The target is dephospho-CoA kinase from Selenomonadales, and the binder is a nanobody. Residues are numbered sequentially along each chain as shown.

Target sequence: MMVIIGLTGGIASGKSSVSAVLKECGALVIDADEVARQAVQPQQPAWYKIIGNFGRTVLLEDDQIDRKQLGNIIFHDPVKKLLLEQSTHPYILQLVQERIAQGKNEGYDIIVLDVPLLFEVGWDKMADQIWVVYVSKATQLARLMQRDRLSDLEALVRIGSQMSLEEKKARADLVIDNGDTPECTREQVIQACNRVRNQAGEQQK

Starting nanobody: QVQLVESGGGLVQAGGSLRLSCAASGSILSANAVGWYRQAPGKQRELVAAITIGGEIYYADSVKGRFTLSRDNAKNTVYLQMNSLKPEDTAVYYCNVRRGDDYWGQGTQVTVSS

In silico complex, binder last:
């Protein structure tokens, strides 16, 4: 029995360290940002759609999509924003579903959709369970200030530019607390994986 | 192109007031975190006030109690009411929208004479 886990977190919550432990536990981790980048590589279907709808002026010299230029084009233009989403979203979703199916065929019992904006993009609907990597707002603030060398005011505004971790936590099936040592986080992830595997075995019986 | 337009700057005596406006087309200012920054000659640009997506408003300590940020979603405009102005408030004031990248207006000059 395969279980699909939607993994998310917030700015500076340390989601990548949790996904690394999940890989060590034998889970297939599907990185949504990597899939999105793959979907728009030169000569992919979404790439042709983008060129057809926006012209070749949105390409860099190596035919990669100029993401900054596209961002500027769609910033004030909801019609063009919708057009970009229609050009890309079906192909990104198709690639994610293909990777899930391949992981099932390869015998993975746990597949993780690693999605920073899981709720915001509606991908929580694809998961059997939602896991949130959580730290307090105070910890987010301290880690973001150190990581990006920001004042407290700048860091607060960046935290406030996304759905709050408290809101994400309230919607989670499992909360991984990443506010203590890496060893504590690792132990929680391993125990969570074991619990999922045990529950799958119990339901088969 | 991103088009954020600041207005309302000018020359004012210390103790006076000014109201800055930041206007944009569409719903950009109601849908995103919006900040007011300032840059005095020879200094780095600094954040003075901001409103988050959730509507929380933050102020730099140097302006707290004197400046008030507000947002009019119907006009897609963000305001900065600046009271009790000091010569140290002299700067070019910029509107910023954070939507992945930072988007900036061209700025409006505020000069506070003693």
């Amino acid at each position: 029995m395969m279980v699909i886990i939607g993994l998310t977190g917030g700015i500076a919550s340390g989601k990548s360290s949790v996904s690394a432990v999940l890989k060590e536990c034998g889970a297939l981790v599907i990185d949504a940002d990597e899939v999105a980048r793959q979907a728009v590589q030169p000569q992919q279907p979404a790439w042709y759609k983008i060129i057809g709808n926006f012209g070749r002026t949105v390409l860099l010299e190596d035919d990669q999509i100029d993401r900054k230029q596209l961002g500027n084009i769609i910033f004030h233009d909801p019609v063009k924003k919708l057009l970009l989403e229609q050009s890309t979203h079906p192909y990104i979703l198709q690639l994610v579903q293909e990777r899930i199916a391949q992981g099932k065929n390869e015998g993975y019992d746990i597949i993780v959709l690693d999605v920073p904006l899981l709720f915001e993009v509606g991908w929580d609907k694809m998961a059997d369970q939602i896991w949130v990597v959580y730290v307090s707002k105070a910890t987010q603030l301290a880690r973001l200030m150190q990581r990006d060398r920001l004042s407290d005011l700048e860091a607060l505004v960046r935290i406030g530019s996304q759905m709050s971790l408290e809101e994400k936590k309230a919607r989670a099936d499992l909360v991984i607390d990443n506010g203590d040592t890496p060893e504590c986080t690792r132990e929680q992830v391993i125990q969570a994986c074991n619990r999922v595997r045990n529950q799958a075995g119990e339901q088969q019986k | 192109q991103v088009q954020l337009v600041e207005s309302g700057g000018g020359l004012v005596q210390a103790g006076g007031s000014l109201r800055l406006s930041c206007a944009a087309s569409g719903s950009i200012l109601s849908a995103n975190a919006v900040g007011w920054y300032r840059q005095a000659p020879g200094k780095q640009r600094e954040l003075v006030a901001a409103i988050t997506i959730g509507g929380e408003i933050y102020y730099a300590d140097s302006v707290k109690g004197r400046f008030t940020l507000s947002r009019d979603n119907a006009k897609n405009t963000v305001y900065l009411q600046m009271n009790s102005l000091k010569p140290e408030d002299t700067a070019v004031y910029y509107c910023n929208v954070r939507r992945g990248d930072d988007y900036w207006g061209q700025g409006t000059q505020v000069t506070v004479s003693s």

The binding effects described here come from computational prediction, as do the structures; none were measured in the laboratory.

The first step combined I28A + R98S. Scoring the pair suggested poorer predicted binding to the target, by a plain margin, so the starting design stayed the current lead. In that design I28, in CDR1, rested against the target's F75, while R98, in CDR3, formed a salt bridge with the target's E154 and lay along R158, a like charge. The model could not place the double mutant reliably, so its new contacts are unknown. The likely reason is lost reach and charge: alanine offers F75 less greasy surface than isoleucine, and serine cannot pair ionically with E154. The two effects cannot be separated.

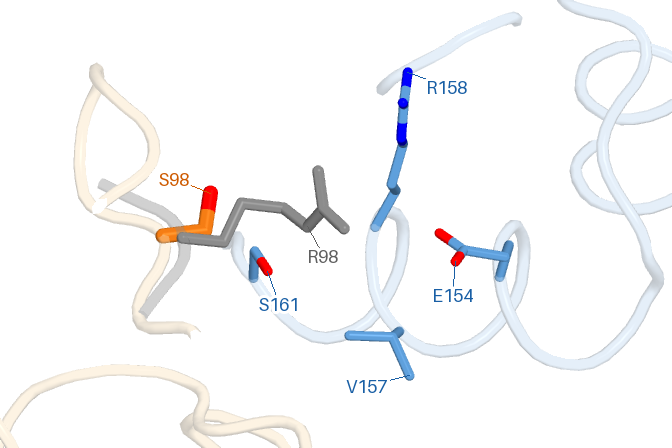
Close-up of R98S, with the old side chain in gray, the new one in orange and the target's E154, V157, R158 and S161 in blue. Each close-up shows one of several predicted models, with close polar atoms joined by dashes; a bond that most other predictions lack is treated as absent in the text.

Next came E56P + Y103S. Placed in the current lead, the two mutations shifted predicted binding unfavorably, and by a large amount, so neither was kept. E56, in CDR2, made a salt bridge with the target's K137, and Y103, in CDR3, lay against F75. No trustworthy pose came back for the variant. Proline carries no charge to offer K137, and serine has no aromatic ring to set against F75, so the loss of both contacts probably explains the drop, though not how much each mutation contributed.

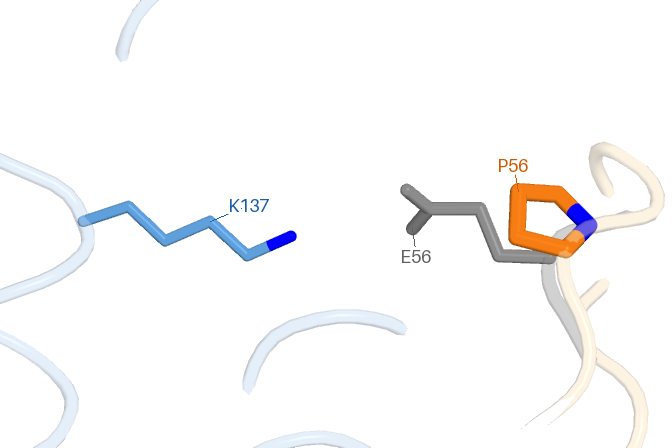
Close-up of E56P beside the target's K137.

The third step tried A33G + Y58F. With these mutations made, the binder's predicted affinity slipped badly, and the lead did not change. A33, in CDR1, had only slight contact with the target's V157 and S161. Y58, in CDR2, did more, hydrogen bonding to K137 and covering L153 and L156. Phenylalanine keeps the ring but lacks the hydroxyl, so the hydrogen bond to K137 was probably missed. The variant's own interface was not predicted with confidence, and the glycine at 33 may have contributed too.

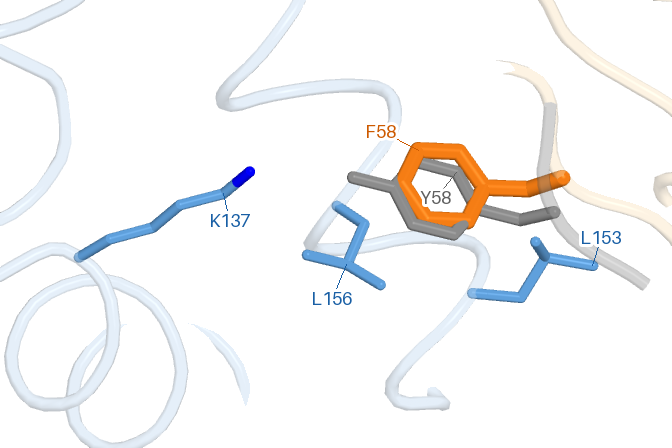
Close-up of Y58F, with the target's K137, L153 and L156.

I28D + Y103S followed. This pair was predicted to render the binder much less potent at binding the target, and the starting design remained the lead. Both original side chains touched F75, I28 from CDR1 and Y103 from CDR3. Aspartate puts a negative charge where a greasy side chain had met an aromatic one, and serine is small and polar, so the patch around F75 was probably left poorly covered. The modelled pose was too uncertain to show what replaced those contacts.

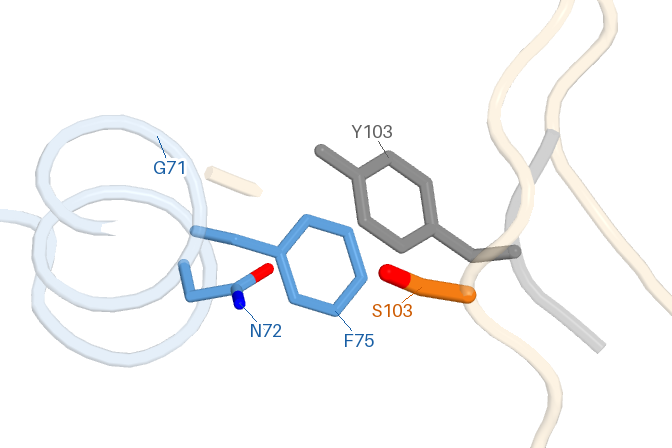
Close-up of Y103S, with the target's G71, N72 and F75.

The fifth step was G54Y + D101G. Next to the current lead, this variant was predicted to bind the target worse, a plain loss, and it was set aside. Neither original residue did much: G54, in CDR2, just reached the target's G160, and D101, in CDR3, came only loosely near K68. Even so, a bulky tyrosine may have crowded a spot where glycine had fitted, while glycine at 101 removed a negative charge near a lysine. With no dependable pose for the variant, either mutation could be the main cause.

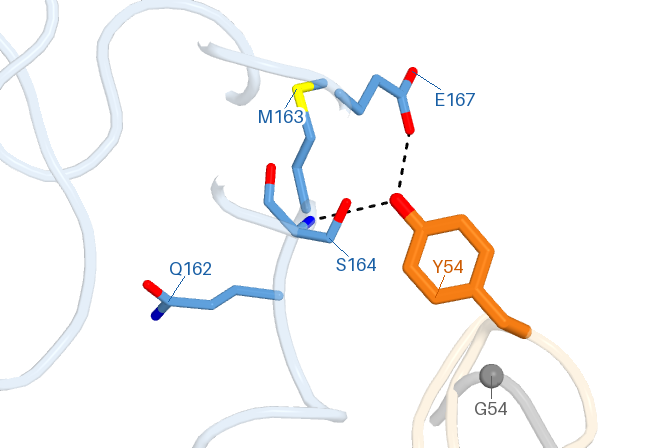
Close-up of G54Y, with the target's Q162, M163, S164 and E167.

Then A33S + T52Y was tested. Scoring suggested much poorer predicted binding to the target, and the lead stood. A33 touched V157 and S161 only lightly, whereas T52, in CDR2, sat closely against G160. The new side chains could not be placed with confidence. Tyrosine is far larger than threonine, so a clash or a shift of the loop at this close contact is a reasonable inference. Serine at 33 is a small change in size but adds polarity beside V157, and its share of the loss is unknown.

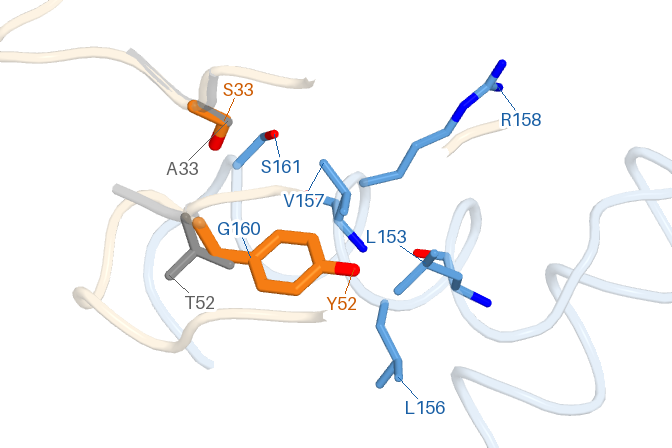
Close-up of A33S and T52Y, with the target's L153, L156, V157, R158, G160 and S161.

I28V + E56D made two conservative changes at once. Placed in the current lead, they shifted predicted binding unfavorably, to a plain rather than large degree, and were not carried forward. Valine is still greasy, but smaller than the isoleucine that met F75. Aspartate keeps the negative charge that E56 used to pair with K137, but on a shorter side chain. Reduced reach at one or both positions is the simplest explanation, though the variant had no reliable pose to confirm it.

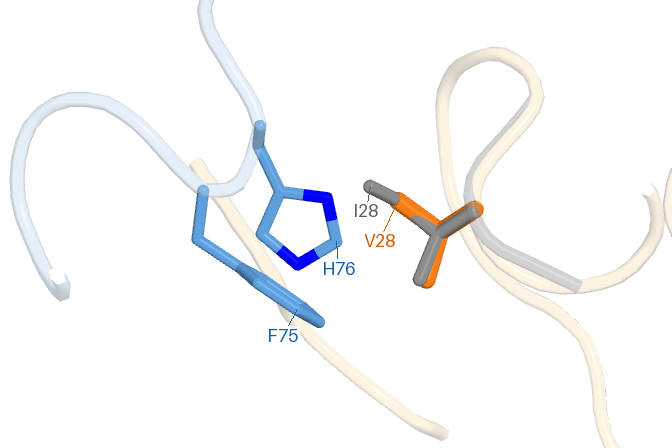
Close-up of I28V, with the target's F75 and H76.

The next step, Y58E + R99M, changed CDR2 and CDR3 together. With both made, the binder's predicted affinity slipped by a large margin, and the lead was unchanged. Y58 had hydrogen bonded to K137 and covered L153 and L156. R99 had hydrogen bonded to the backbone of F75 and lain against its ring, with the like-charged K81 nearby. Glutamate could in principle attract K137, but it is a poor partner for two leucines, which may have outweighed any gain. Methionine removed the charge near K81 along with the hydrogen bond. The new contacts could not be determined.

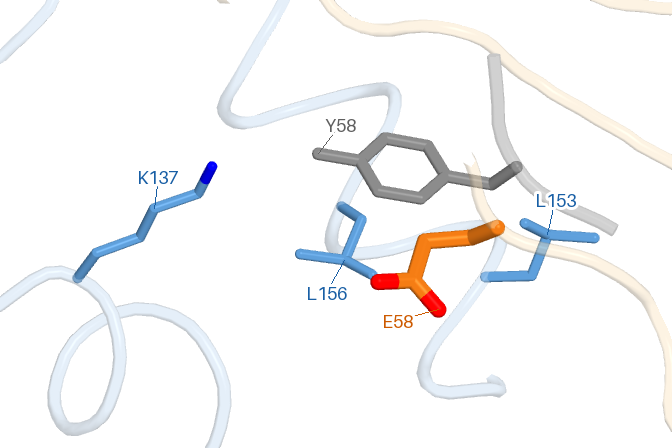
Close-up of Y58E, with the target's K137, L153 and L156.

R98G + D101N came next. The pair was predicted to render the binder much less potent at binding the target, so the starting design still led. R98 had its salt bridge with E154 and its contact with R158, and D101 lay loosely near K68. Glycine has no side chain with which to replace the arginine's contacts, and asparagine has no charge to attract the lysine. Losing the E154 salt bridge probably mattered, but the two mutations came together and the variant's pose was unreliable.

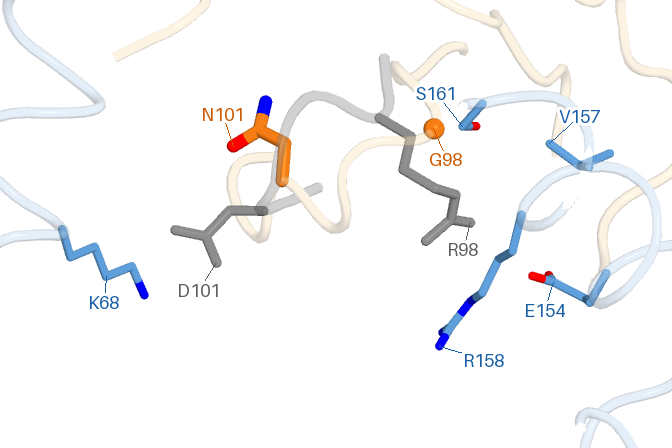
Close-up of R98G and D101N, with the target's K68, E154, V157, R158 and S161.

The tenth step replaced the two neighboring arginines of CDR3 with aromatics, R98Y + R99F. Next to the current lead, this variant was predicted to bind the target better, a plain gain, and it became the new lead. Y98 gave up the salt bridge with E154 but still lay against R158. F99 gave up the hydrogen bond to the backbone of F75 and instead covered I74, F75 and K81. Elsewhere, Y103 gained contact with N72, while A50 lost V157 and I53 lost a backbone-to-backbone hydrogen bond with G160. The likely benefit was aromatic surface in place of two positive charges that had sat near the target's own R158 and K81. The pair was tested only as a unit.

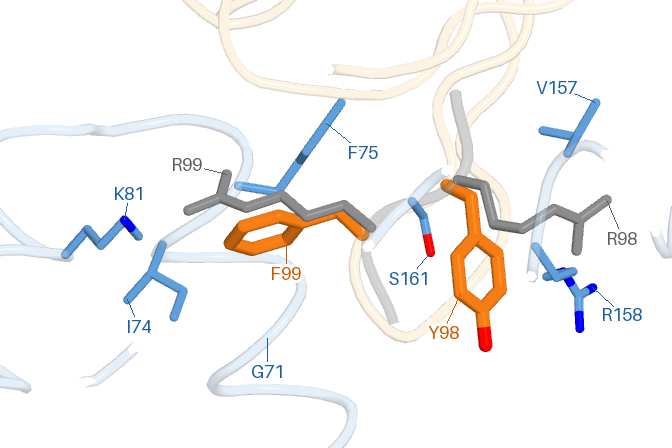
Close-up of R98Y and R99F, with the target's G71, I74, F75, K81, V157, R158 and S161.

On this new lead, I28L + Y58E was tried. Scoring suggested much poorer predicted binding to the target, and the lead carrying Y98 and F99 was kept. I28 still met F75, and Y58 still bonded to K137 and covered L153 and L156. Leucine is as greasy as isoleucine and differs only in shape, so the glutamate, a charged group set against two leucines, is the more suspect change. That remains an inference, since the model gave no dependable pose.

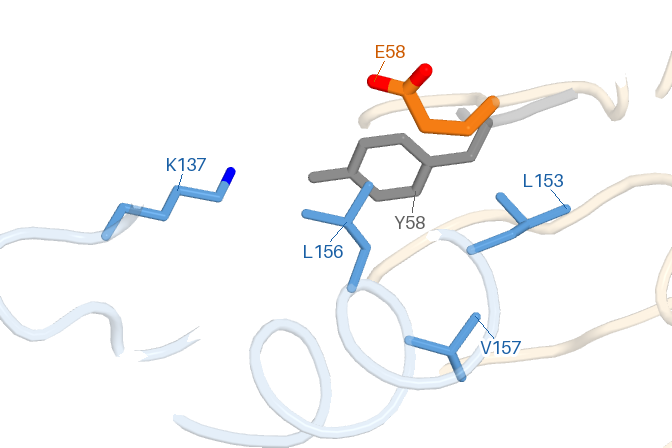
Close-up of Y58E, with the target's K137, L153, L156 and V157.

A33P + G54N followed, one mutation in CDR1 and one in CDR2. Placed in the current lead, they shifted predicted binding favorably, by a large amount, and both were carried forward. A33 had only grazed V157; P33 sat firmly against V157 and S161. N54 exchanged a light touch on G160 for equally light ones on Q162 and S164. Around them, I53 regained its backbone hydrogen bond with G160 and reached Q162, and Y98 gained S161, while Y37 lost its hydrogen bond to E154. Proline's larger nonpolar surface plausibly helped at V157, but the gain belongs to the pair.

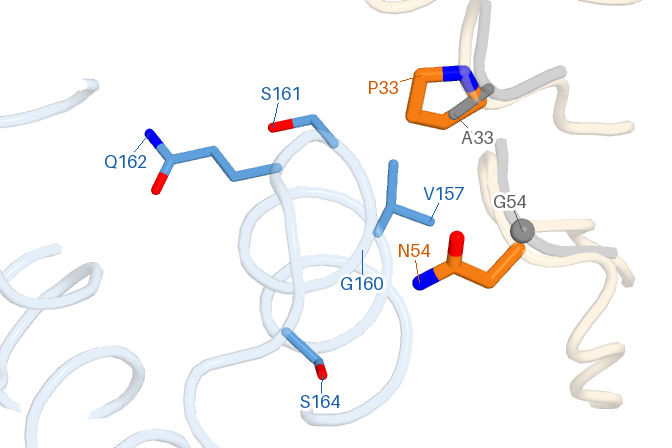
Close-up of A33P and G54N, with the target's V157, G160, S161, Q162 and S164.

The next step, I53L + Y98T, altered two residues that now shared S161. With both made, the binder's predicted affinity slipped by a large margin, and the lead stayed as it was. I53 had its backbone bond to G160 and covered S161 and Q162; Y98 lay across V157, R158 and S161. Threonine is much smaller than tyrosine and has no ring, so much of that coverage was probably lost. The variant's contacts could not be predicted confidently, and leucine's part in the loss is unclear.

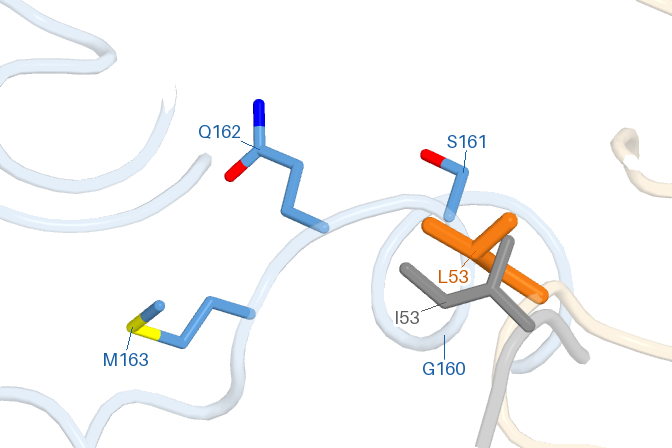
Close-up of I53L, with the target's G160, S161, Q162 and M163.

I53L returned with a different partner, as I53L + Y58N. The pair was predicted to render the binder much less potent at binding the target, and was dropped. This time the pose was clear. L53 kept S161 but lost Q162 and the backbone hydrogen bond with G160. N58 touched L153 but lost L156 and the hydrogen bond to K137. Y37 regained its bond to E154, which evidently did not compensate. The lost contacts at both positions fit the result, without dividing the blame.

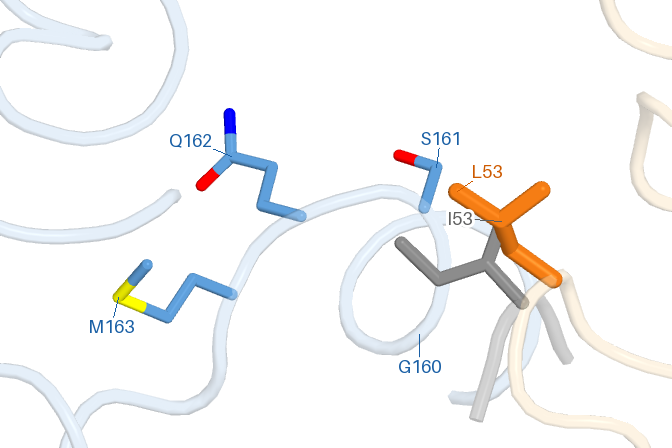
Close-up of I53L, with the target's G160, S161, Q162 and M163.

N54L + E56T changed CDR2 again. Next to the current lead, this variant was predicted to bind the target much worse, so the lead held. N54 had light contact with Q162 and S164, and E56 held its salt bridge with K137. Threonine is uncharged and cannot keep that salt bridge, probably the larger loss, while leucine put a greasy side chain beside polar residues. No reliable pose was available to test either idea.

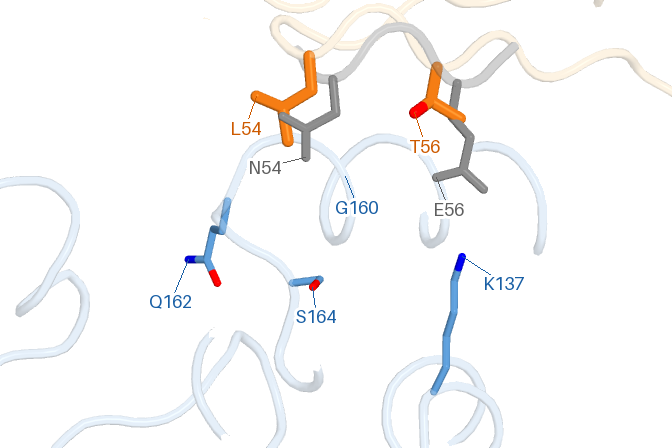
Close-up of N54L and E56T, with the target's K137, G160, Q162 and S164.

The best design overall was therefore the one carrying R98Y, R99F, A33P and G54N, predicted to bind far better than the starting nanobody.

Final nanobody: QVQLVESGGGLVQAGGSLRLSCAASGSILSANPVGWYRQAPGKQRELVAAITINGEIYYADSVKGRFTLSRDNAKNTVYLQMNSLKPEDTAVYYCNVYFGDDYWGQGTQVTVSS

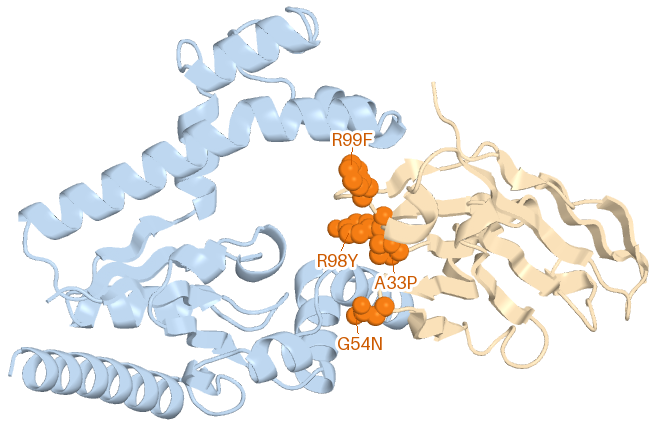
The whole final complex, with the target in pale blue, the binder in pale orange and the side chains that differ from the start as orange spheres.

For this target, the predictions favor a binder that covers the greasy patch around F75 with nonpolar and aromatic side chains. In the final model I28, V97, F99 and Y103 all meet F75, and Y103 also hydrogen bonds to the backbone of G71 and N72. Alanine, valine, leucine and aspartate at 28 all came with losses, as did serine at 103, though always beside a second mutation. Near R158 and K81, the aromatic pair Y98 and F99 was favored over two arginines, while serine, glycine or threonine at 98 accompanied losses.

K137 appears to want a negative charge at 56 and a tyrosine at 58. Proline, aspartate and threonine at 56 all fell short, as did phenylalanine, glutamate and asparagine at 58, again in pairs. An acid at 101 also looks worth keeping, since D101 forms a salt bridge with K68 in the final model.

Around V157 to S164, the fit seems tight. Proline at 33 and asparagine at 54 were favored together, and isoleucine at 53 and threonine at 52 are best left alone on present evidence. What to avoid is bulk at 52 or 54, small side chains in place of the CDR3 aromatics, and any change that takes the negative charge away from K137.